Q: The target is the preprotein translocase subunit SecB from Thermotogae, with this sequence: MSVSLDLDDPELEYRRADNGCLLGLLSLSVKVRGRSGRKIALKLDATIKGRFEAPENMEDKTFEDFCMISGTATLIPLLRATIISFTSQAGMNPPIRIPLINVPQSLSKTTLSEKREKNRE

The starting design is an 88-residue minibinder: QEEEEEEELLAALAALLALLAAGGIRIVLEFNLRLLLGDFDDDDDDDDDDFRKRYRGYSFFVELDPDRSPEENKRRFLRAYRRAFRRR

Folding the sequences together gives this model.
Amino acid sequence: MSVSLDLDDPELEYRRADNGCLLGLLSLSVKVRGRSGRKIALKLDATIKGRFEAPENMEDKTFEDFCMISGTATLIPLLRATIISFTSQAGMNPPIRIPLINVPQSLSKTTLSEKREKNRE
Amino acid sequence: QEEEEEEELLAALAALLALLAAGGIRIVLEFNLRLLLGDFDDDDDDDDDDFRKRYRGYSFFVELDPDRSPEENKRRFLRAYRRAFRRR
Repeated sequence: MSVSLDLDDPELEYRRADNGCLLGLLSLSVKVRGRSGRKIALKLDATIKGRFEAPENMEDKTFEDFCMISGTATLIPLLRATIISFTSQAGMNPPIRIPLINVPQSLSKTTLSEKREKNRE
Repeated sequence: QEEEEEEELLAALAALLALLAAGGIRIVLEFNLRLLLGDFDDDDDDDDDDFRKRYRGYSFFVELDPDRSPEENKRRFLRAYRRAFRRR
């Protein structure tokens, strides 16, 4: 049985609210498909969202970097652990484990790429 | 095995809580997971009324506040996390 994984680029929307607080919405999505021969035996769609709220005295750039870099780095392991528990309790043996060997490196590349595009605005 | 899975979750949660405390940052976490087990064609959409397919859903919502102790934030997360597994 072969398993394919598709991790979408992280999406961050951030703004400073009227009261001065910083608000950020980071979204991470994973799609897993398991194939057995000519058929799909498994479909897993998973999303984790983090709505960050920071005090007004934090600089915008510091907050954006926190959400995109630190937020991704902490939410991905949470999502991985949740997928393991969820699929294990659904009766899968072994459960689905998102590989971490290249995930931080791949996410860092994707994040830097996405950040550069936003910075051009 | 179960112990290893829980340790991985707790380590990830501890890392997040430490970052929130250091920055004074509050977060609302939302998880949405959908699992379909069955026998599908490659071009099949997930939009379906076939009750023979095995469907598992999991979602929860939790607020973690840097003004609370890390222990209390951890308990709130785990309570919501575990409760969501029982909502099927």

Where do they meet?

A: The binder's first strand pairs, backbone to backbone, with a SecB strand running from about Ala41 to Glu53. Its two helices and second strand cover the neighboring helical surface of SecB, including Phe66, Leu78, Thr82 and Phe86. All structures and changes in binding here are computed predictions, unconfirmed by experiment. Each variant is compared with the template, the best design so far. Replacements are always in the binder, and the contacts they make or lose are with SecB.

Q: What do L19D, R26I and F31E do? The binder's Leu19, in the first helix, touches SecB's Phe66 and Thr74. On the paired strand, Arg26 forms a salt bridge with Glu53, and Phe31 lies against Ile48, Leu78 and Thr82.

A: The variant is predicted to bind much more weakly. Asp19 loses contact, Ile26 cannot form the salt bridge, and Glu31 hydrogen-bonds to Thr82 but leaves Leu78. Placing a charge among hydrophobic side chains is probably costly.

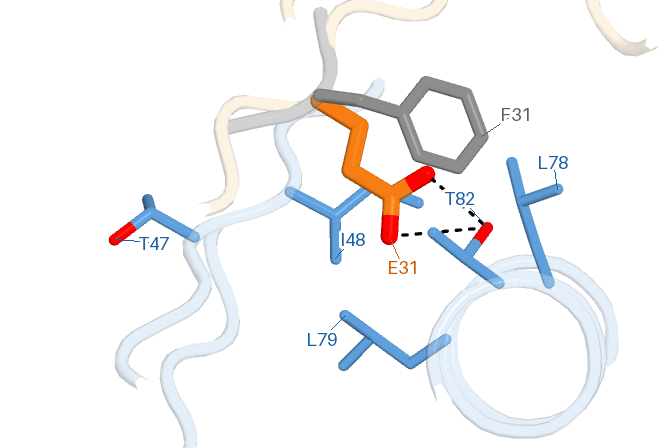
F31E beside SecB's Ile48, Leu78 and Thr82, with the old side chain gray, the new one orange and target residues blue. Dashes in these pictures mark polar contacts in a single prediction; only those that persist from model to model count as bonds in the text.

Q: And A12I, F40V, Y58W and Y81L? Ala12 faces SecB's Pro77 and Leu78, and the loop residue Phe40 covers Ile40, Ala41 and Lys43. Tyr58 meets Thr82 and Phe86, while Tyr81, in the second helix, touches Thr82 and hydrogen-bonds to Ser85.

A: This is a poorer predicted binder. Trp58 keeps its neighbors, but Val40 holds only Ile40, and Ile12 and Leu81 come away from the target. The reduced coverage may explain it.

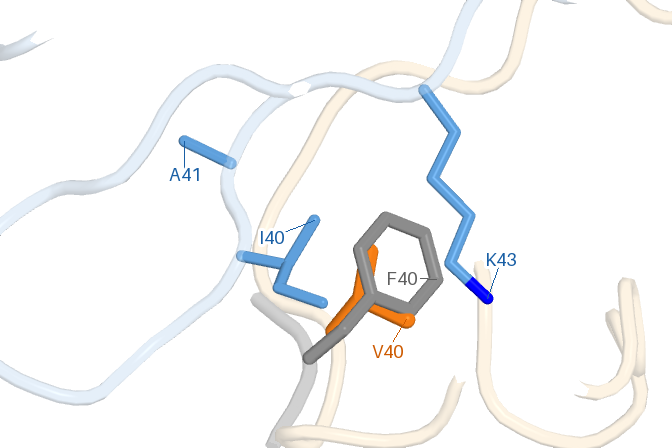
F40V near SecB's Ile40, Ala41 and Lys43.

Q: What about E5F, V28S and L33V? Glu5 touches SecB's Ile84, Val28 pairs with the backbone of Arg51, and Leu33 sits among Ala46, Thr82, Ile83 and Phe86.

A: The combination is predicted to be deleterious. Phe5 moves to Ser85, and Ser28 preserves the pairing. Val33 gains Leu44 but loses Thr82 and Ile83, so it may be too short to bridge the target's strand and helix.

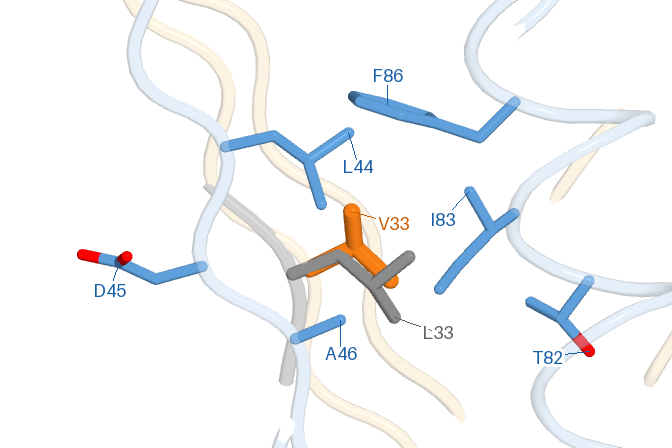
L33V among SecB's Leu44, Ala46, Thr82, Ile83 and Phe86.

Q: Take E8P, L29F, F40L and R56H. Glu8 forms a salt bridge with SecB's Arg80, Leu29 contacts Ile48 and Leu75, Phe40 covers Ile40, Ala41 and Lys43, and Arg56 rests on Phe86.

A: Predicted binding is far weaker. Phe29 adds Leu78, Leu40 trades Ala41 for Leu42, and His56 stays on Phe86. Pro8 meets Ala81, giving up the salt bridge, and probably disturbs the binder's first helix.

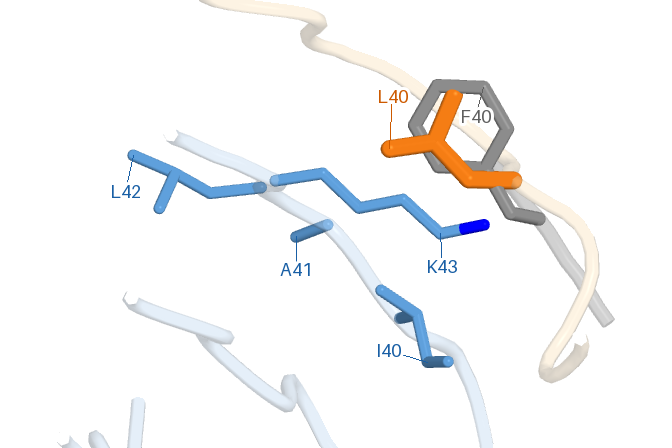
F40L alongside SecB's Ile40, Ala41, Leu42 and Lys43.

Q: How do L9R, A12L and L13M fare in the first helix? Leu9 contacts SecB's Ala81, Ala12 faces Pro77 and Leu78, and Leu13 grazes Leu78.

A: They give a poorer predicted binder. Met13 settles on Pro77 and Leu78, but Arg9 only brushes Ile84 and Leu12 loses contact. As with Ile12, a larger residue here may shift the helix.

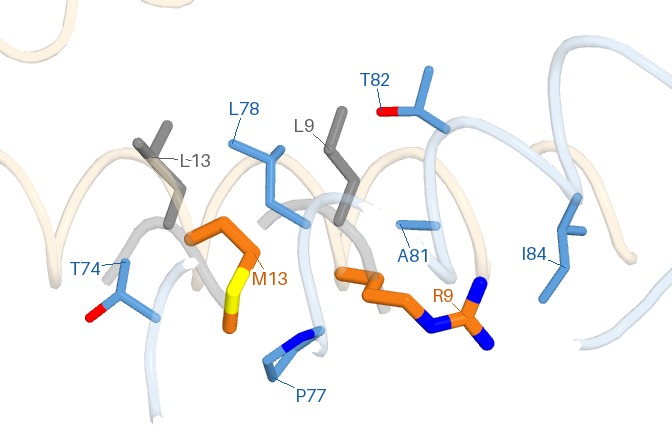
L13M and L9R near SecB's Pro77, Leu78, Ala81 and Ile84.

Q: What of L29Y, F31I, L37I and D42Y? Leu29 touches SecB's Ile48 and Leu75, Phe31 touches Ile48, Leu78 and Thr82, Leu37 meets Leu42, and Asp42 forms a salt bridge with Arg35.

A: The set is predicted to be strongly deleterious. Tyr29 hydrogen-bonds to Thr74 but leaves Ile48, Ile31 loses Leu78, Ile37 shifts to Met92, and Tyr42 loses the salt bridge. Reshaping the strand's hydrophobic face probably spoils its fit.

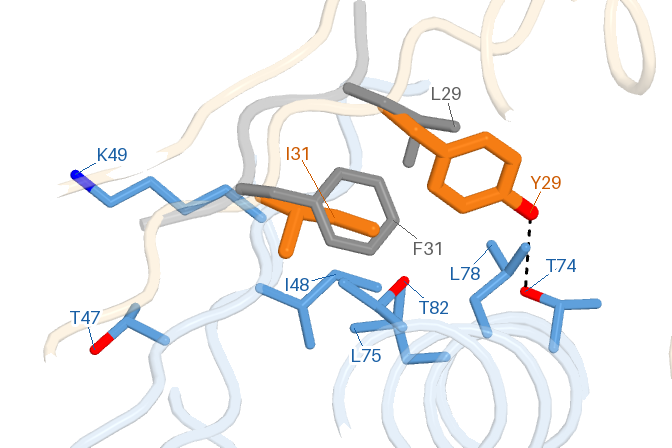
L29Y and F31I among SecB's Ile48, Thr74, Leu75, Leu78 and Thr82.

Q: And L20Y, I27H, R34E and D45Q? Leu20 and Ile27 both touch SecB's Phe52, and Ile27 also meets Gly50. Arg34 pairs with the backbone of the target's Asp45, and the binder's Asp45 grazes Lys43.

A: This variant is a much poorer predicted binder. Tyr20 and Gln45 make no lasting contact, and His27 lies against Phe52 and Phe66, a patch that may prefer less polar partners. Glu34 stays paired but brings like charge near the target's Asp45.

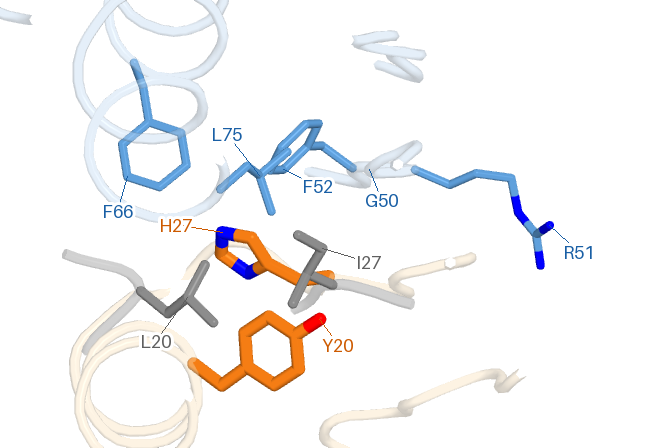
I27H and L20Y near SecB's Gly50, Phe52 and Phe66.

Q: What happens with L19R, L36V and Y58I? Leu19 touches SecB's Phe66 and Thr74, Leu36 pairs with and leans on Lys43, and Tyr58 meets Thr82 and Phe86.

A: The variant is predicted to bind more tightly and becomes the template. Arg19 keeps Phe66 and hydrogen-bonds to Ser70, probably helped by a reach that aspartate lacks. Val36, of a type that favors strands, keeps the pairing, and Ile58 keeps Phe86. Their separate shares are unknown.

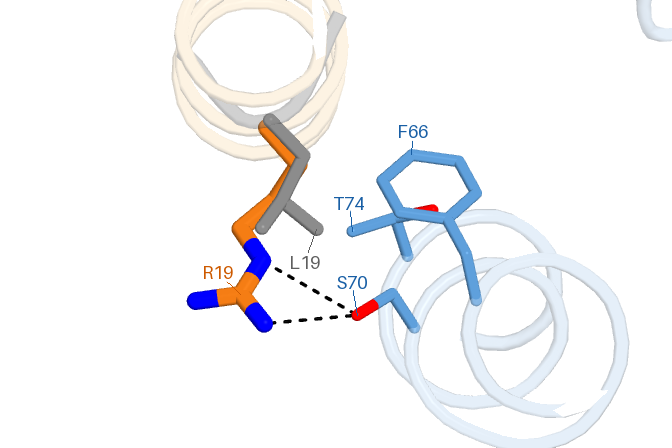
L19R beside SecB's Phe66, Ser70 and Thr74.

Q: What about E30K, R34K, L35I and F77Y? Glu30 and Arg34 pair with the backbone of SecB's Lys49 and Asp45. Leu35 contacts Leu44, Phe86 and Met92, and Phe77, in the second helix, touches Leu78.

A: Together they are predicted to be strongly deleterious. The pairing survives, Ile35 adds Leu42, and Tyr77 adds a hydrogen bond to Thr82, so these contacts explain little. Lys30 may be repelled by the target's Lys49 and Arg51.

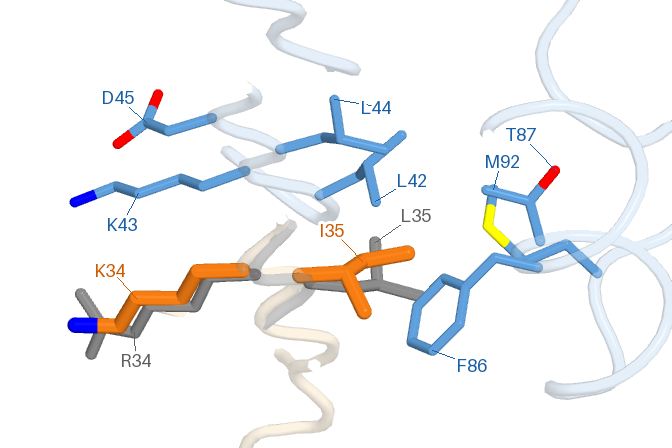
L35I and R34K near SecB's Leu42, Leu44, Asp45, Phe86 and Met92.

Q: And L9A, A15V and Y81Q? Leu9 contacts SecB's Ala81, Ala15 skims Thr74, and Tyr81 touches Thr82 and hydrogen-bonds to Ser85.

A: Weaker binding is predicted. Ala9 now faces Pro77 and Leu78, Val15 loses contact, and Gln81 bonds to Thr82 instead of Ser85. The first helix seems to shift, perhaps unfavorably, as Glu8 loses its salt bridge to Arg80.

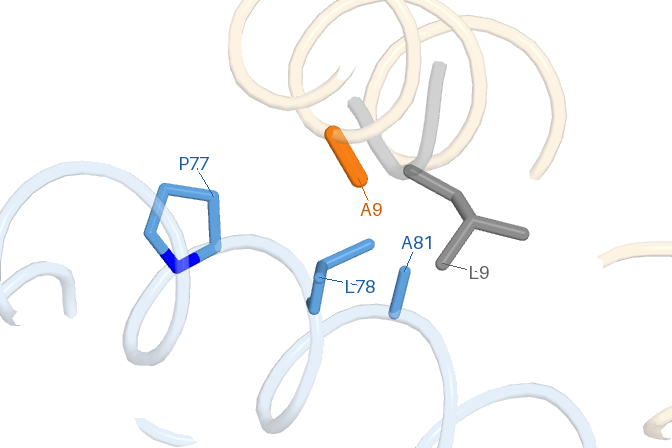
L9A near SecB's Pro77, Leu78 and Ala81, with the old binder superimposed on the new pose.

Q: Consider F31Y, D39W and F77W. Phe31 lies against SecB's Ile48, Leu78 and Thr82, Asp39 touches Lys39, and Phe77 touches Leu78.

A: The result is a far poorer predicted binder. Tyr31 hydrogen-bonds to Thr82, Trp39 moves to Ala41, and Trp77 moves to Thr82. Both Tyr31 and Trp77 leave Leu78, suggesting that the larger side chains fit badly around it.

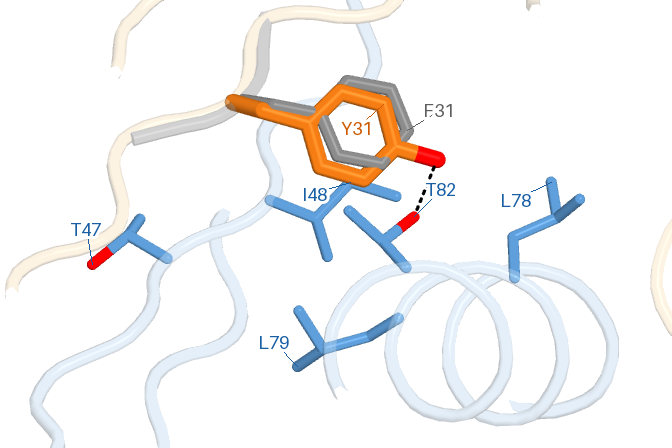
F31Y among SecB's Ile48, Leu78, Leu79 and Thr82.

Q: What do F31W, D39L and F85T do? Phe31 and Asp39 sit as before, and the binder's Phe85 covers SecB's Ser85, Phe86 and Gln89.

A: They are predicted to weaken binding greatly. Trp31 keeps the same neighbors, though it may crowd them, and Leu39 adds Ala41. Thr85 retains only a backbone hydrogen bond to Gln89, and uncovering the target's Phe86 probably contributes.

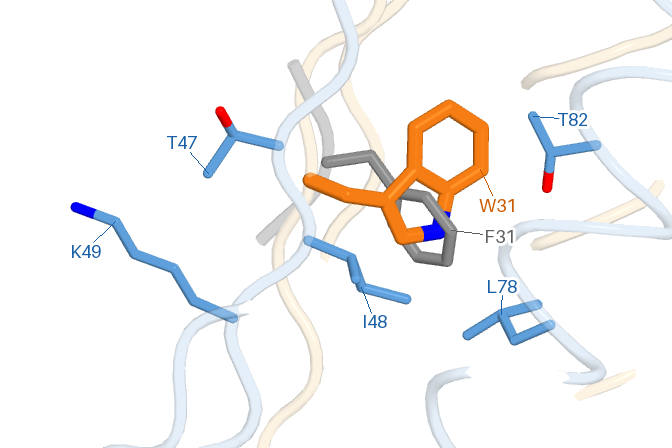
F31W against SecB's Ile48, Leu78 and Thr82.

Q: And L37A, D44T, D46L and R56E? Leu37 meets SecB's Leu42, Asp44 grazes Lys43, Asp46 has no regular partner, and Arg56 rests on Phe86 and Ala90.

A: This combination is predicted to be deleterious. Thr44 and Leu46 gain backbone hydrogen bonds, and Leu46 lies along Lys43 and Asp45. However, Ala37 loses Leu42 and Glu56 loses Ala90, which may outweigh the loop's gains.

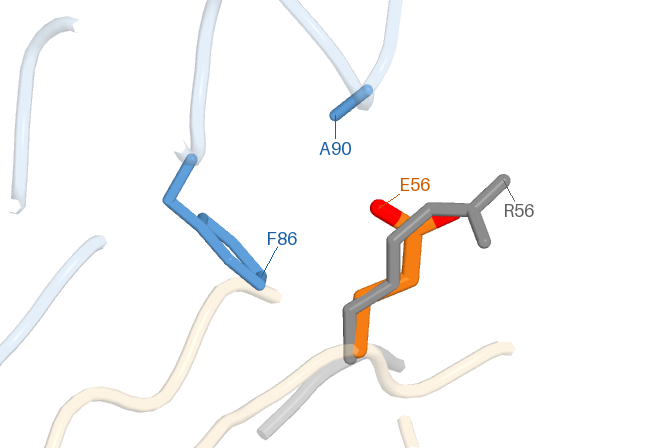
R56E beside SecB's Phe86 and Ala90.

Q: How about L16F, F77I, L78M and Y81N? Leu16 touches SecB's Thr74 and Leu75, and Phe77 touches Leu78. The binder's own Leu78 has no regular partner, and Tyr81 meets Thr82 and Ser85.

A: This is a better predicted binder and is carried forward as the template. Phe16 spreads across Phe52, Phe66, Ser70, Gly71 and Thr74. Ile77 keeps Leu78, Met78 reaches Ala81 and Thr82, and Asn81 hydrogen-bonds to Ser85 and the Thr82 backbone. Both helices plausibly fit better, though no single replacement can be credited.

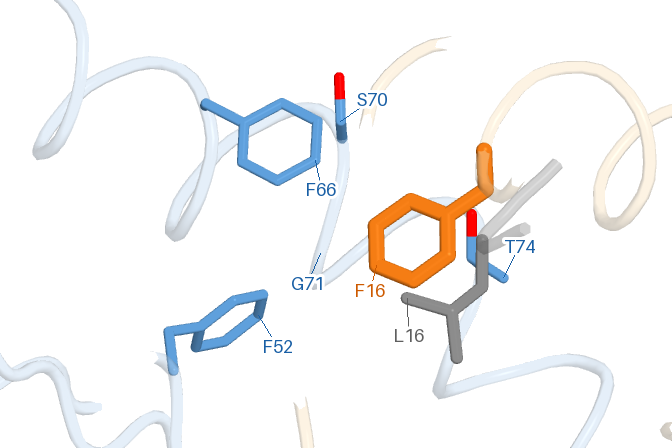
L16F among SecB's Phe52, Phe66, Ser70, Gly71 and Thr74, with the old binder superimposed on the new pose.

Q: What of L9H, E30R and F60Y? Leu9 now touches SecB's Pro77 and Leu78, Glu30 pairs with Lys49 and forms a salt bridge with Arg51, and Phe60 contacts Thr82.

A: The variant is predicted to bind far more weakly. His9 trades Leu78 for Leu100, and Tyr60 hardly reaches Thr82. Arg30 stays paired but loses the salt bridge, and like Lys30 it probably suffers beside positive charges.

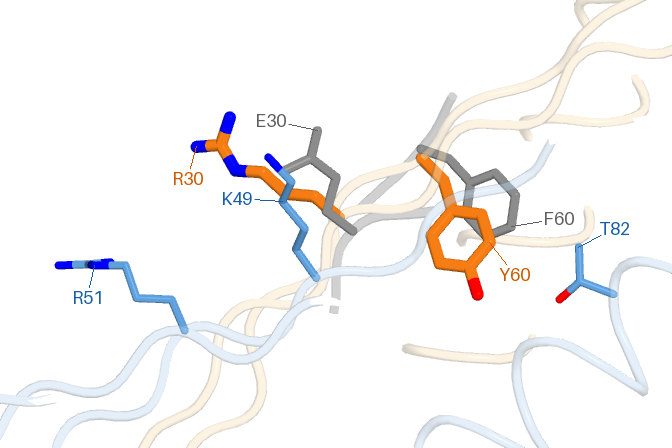
E30R and F60Y near SecB's Lys49, Arg51 and Thr82.

Q: And D39P, N81L and F85L? Asp39 skims SecB's Lys39 and Ile40, Asn81 hydrogen-bonds to Thr82 and Ser85, and Phe85 covers Phe86, Gln89 and Ala90.

A: These are predicted to be neutral, and the template stays. Pro39 touches Lys39, Leu81 lies on Ser85 and Phe86, and Leu85 keeps Phe86 and Gln89. Hydrophobic contact may make up for the lost hydrogen bonds.

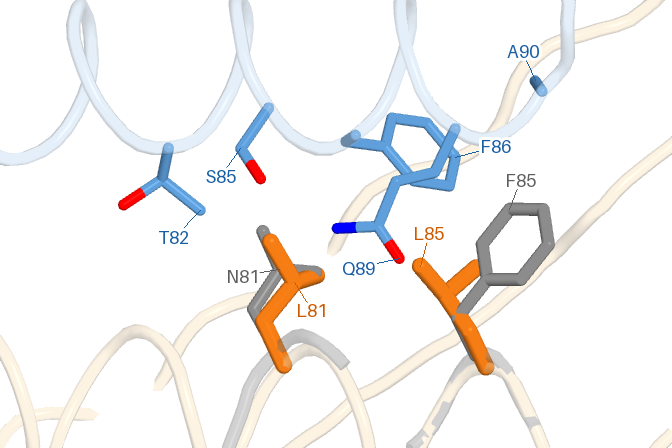
N81L and F85L near SecB's Thr82, Ser85, Phe86 and Gln89.

Q: What about F16L, D39E and Y55V? Phe16 spans SecB's Phe52, Phe66, Ser70, Gly71 and Thr74, Asp39 skims Lys39 and Ile40, and Tyr55 is away from the target.

A: Predicted binding is about unchanged, so the template is kept. Leu16 holds Phe66, Ser70 and Thr74, Glu39 touches Lys39, and Val55 stays clear. The ring at position 16 therefore seems dispensable, at least in this combination.

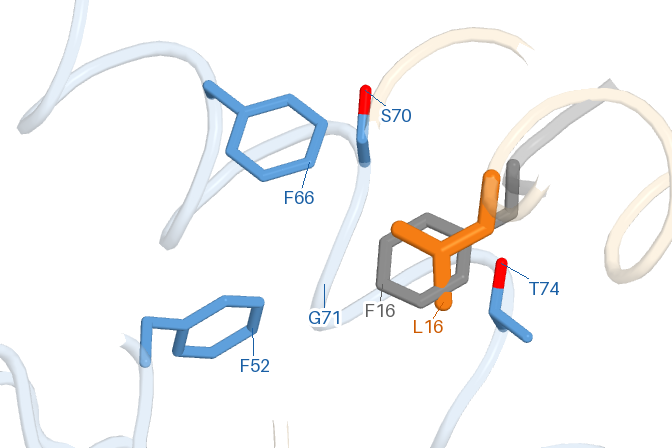
F16L beside SecB's Phe52, Phe66, Ser70 and Thr74.

Q: Take E30F, F31M, F51P and N81L. Glu30 forms its salt bridge with SecB's Arg51, Phe31 now contacts Ile48, Leu79 and Thr82, Phe51 is off the interface, and Asn81 bonds to Thr82 and Ser85.

A: The set is predicted to be strongly deleterious. Phe30 leans on Lys49 without the salt bridge, Met31 adds Leu78, Pro51 stays clear, and Leu81 only brushes Thr82. Losing the charge at 30 and the rigid ring at 31 may both matter.

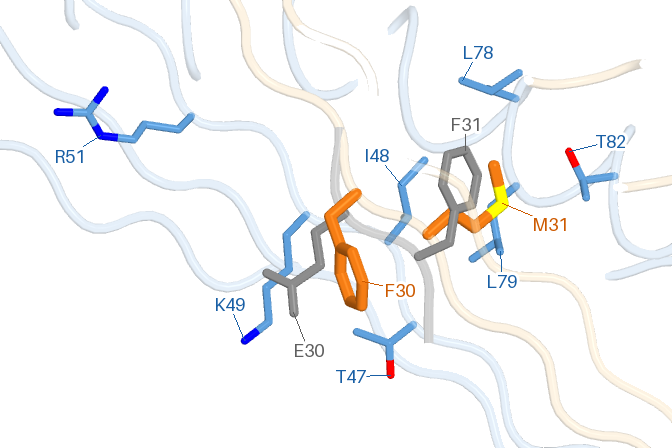
F31M and E30F near SecB's Ile48, Lys49, Arg51, Leu79 and Thr82.

Q: And F16L, L29P, L35A and Y55R? Phe16 spans SecB's patch around Phe66, Leu29 touches Ile48 and Leu75, Leu35 contacts Leu44, Phe86 and Met92, and Tyr55 has no partner.

A: This is a much poorer predicted binder, and its placement is too uncertain for contacts to be described. Proline lacks the amide hydrogen used in sheets and could distort the paired strand, while alanine removes most of a hydrophobic anchor.

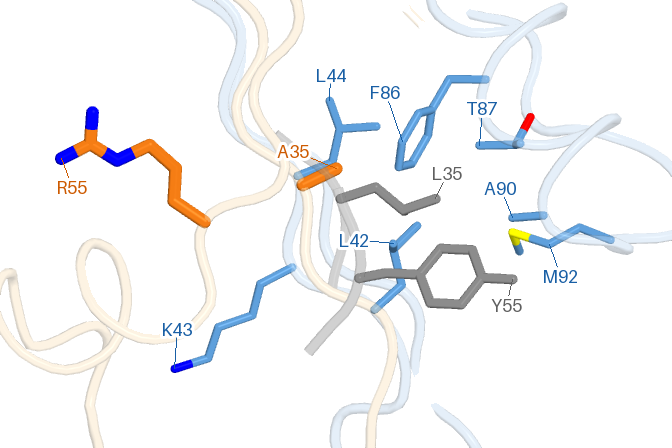
L35A and Y55R with SecB's Leu44, Phe86 and Met92.

Q: Which design is best overall?

A: The template carrying L16F, L19R, L36V, Y58I, F77I, L78M and Y81N is predicted to bind much more tightly than the start, with a confidently modelled interface. Its sequence is: QEEEEEEELLAALAAFLARLAAGGIRIVLEFNLRLVLGDFDDDDDDDDDDFRKRYRGISFFVELDPDRSPEENKRRIMRANRRAFRRR

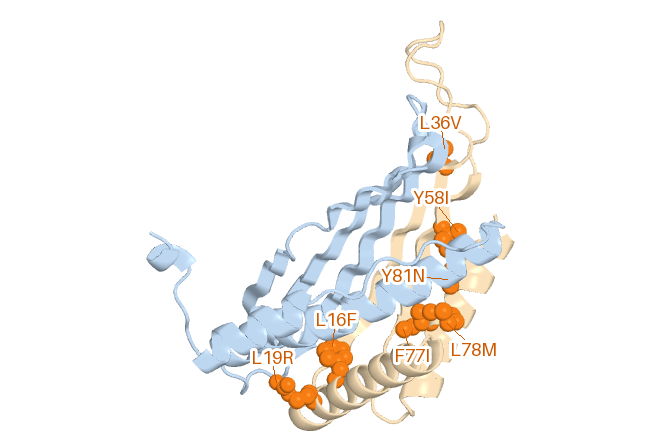
The final complex, with SecB pale blue, the binder pale orange and side chains that differ from the start as orange spheres.

Q: What does this target want from a binder?

A: The predictions favor an intact pairing strand from binder position 26 to 38, with Ile27, Leu29, Phe31, Leu33, Leu35 and Leu37 forming its hydrophobic face. On the opposite face, they favor Arg26, Glu30 and Arg34, complementing SecB's Glu53, Arg51 and Asp45.

In the first helix, they favor leucine at 9, alanine at 12, phenylalanine or leucine at 16, and arginine at 19, reaching the target's Ser70. In the second, they favor Ile77 and Met78 against the target's helix, asparagine at 81 or sometimes leucine, and phenylalanine or leucine at 85 over SecB's Phe86.

They disfavor replacing Phe31, putting rings at 29, enlarging 12 or 77, placing positive charge at 30, and putting proline in the first helix or paired strand. Because replacements always come in groups, each of these preferences is an inference.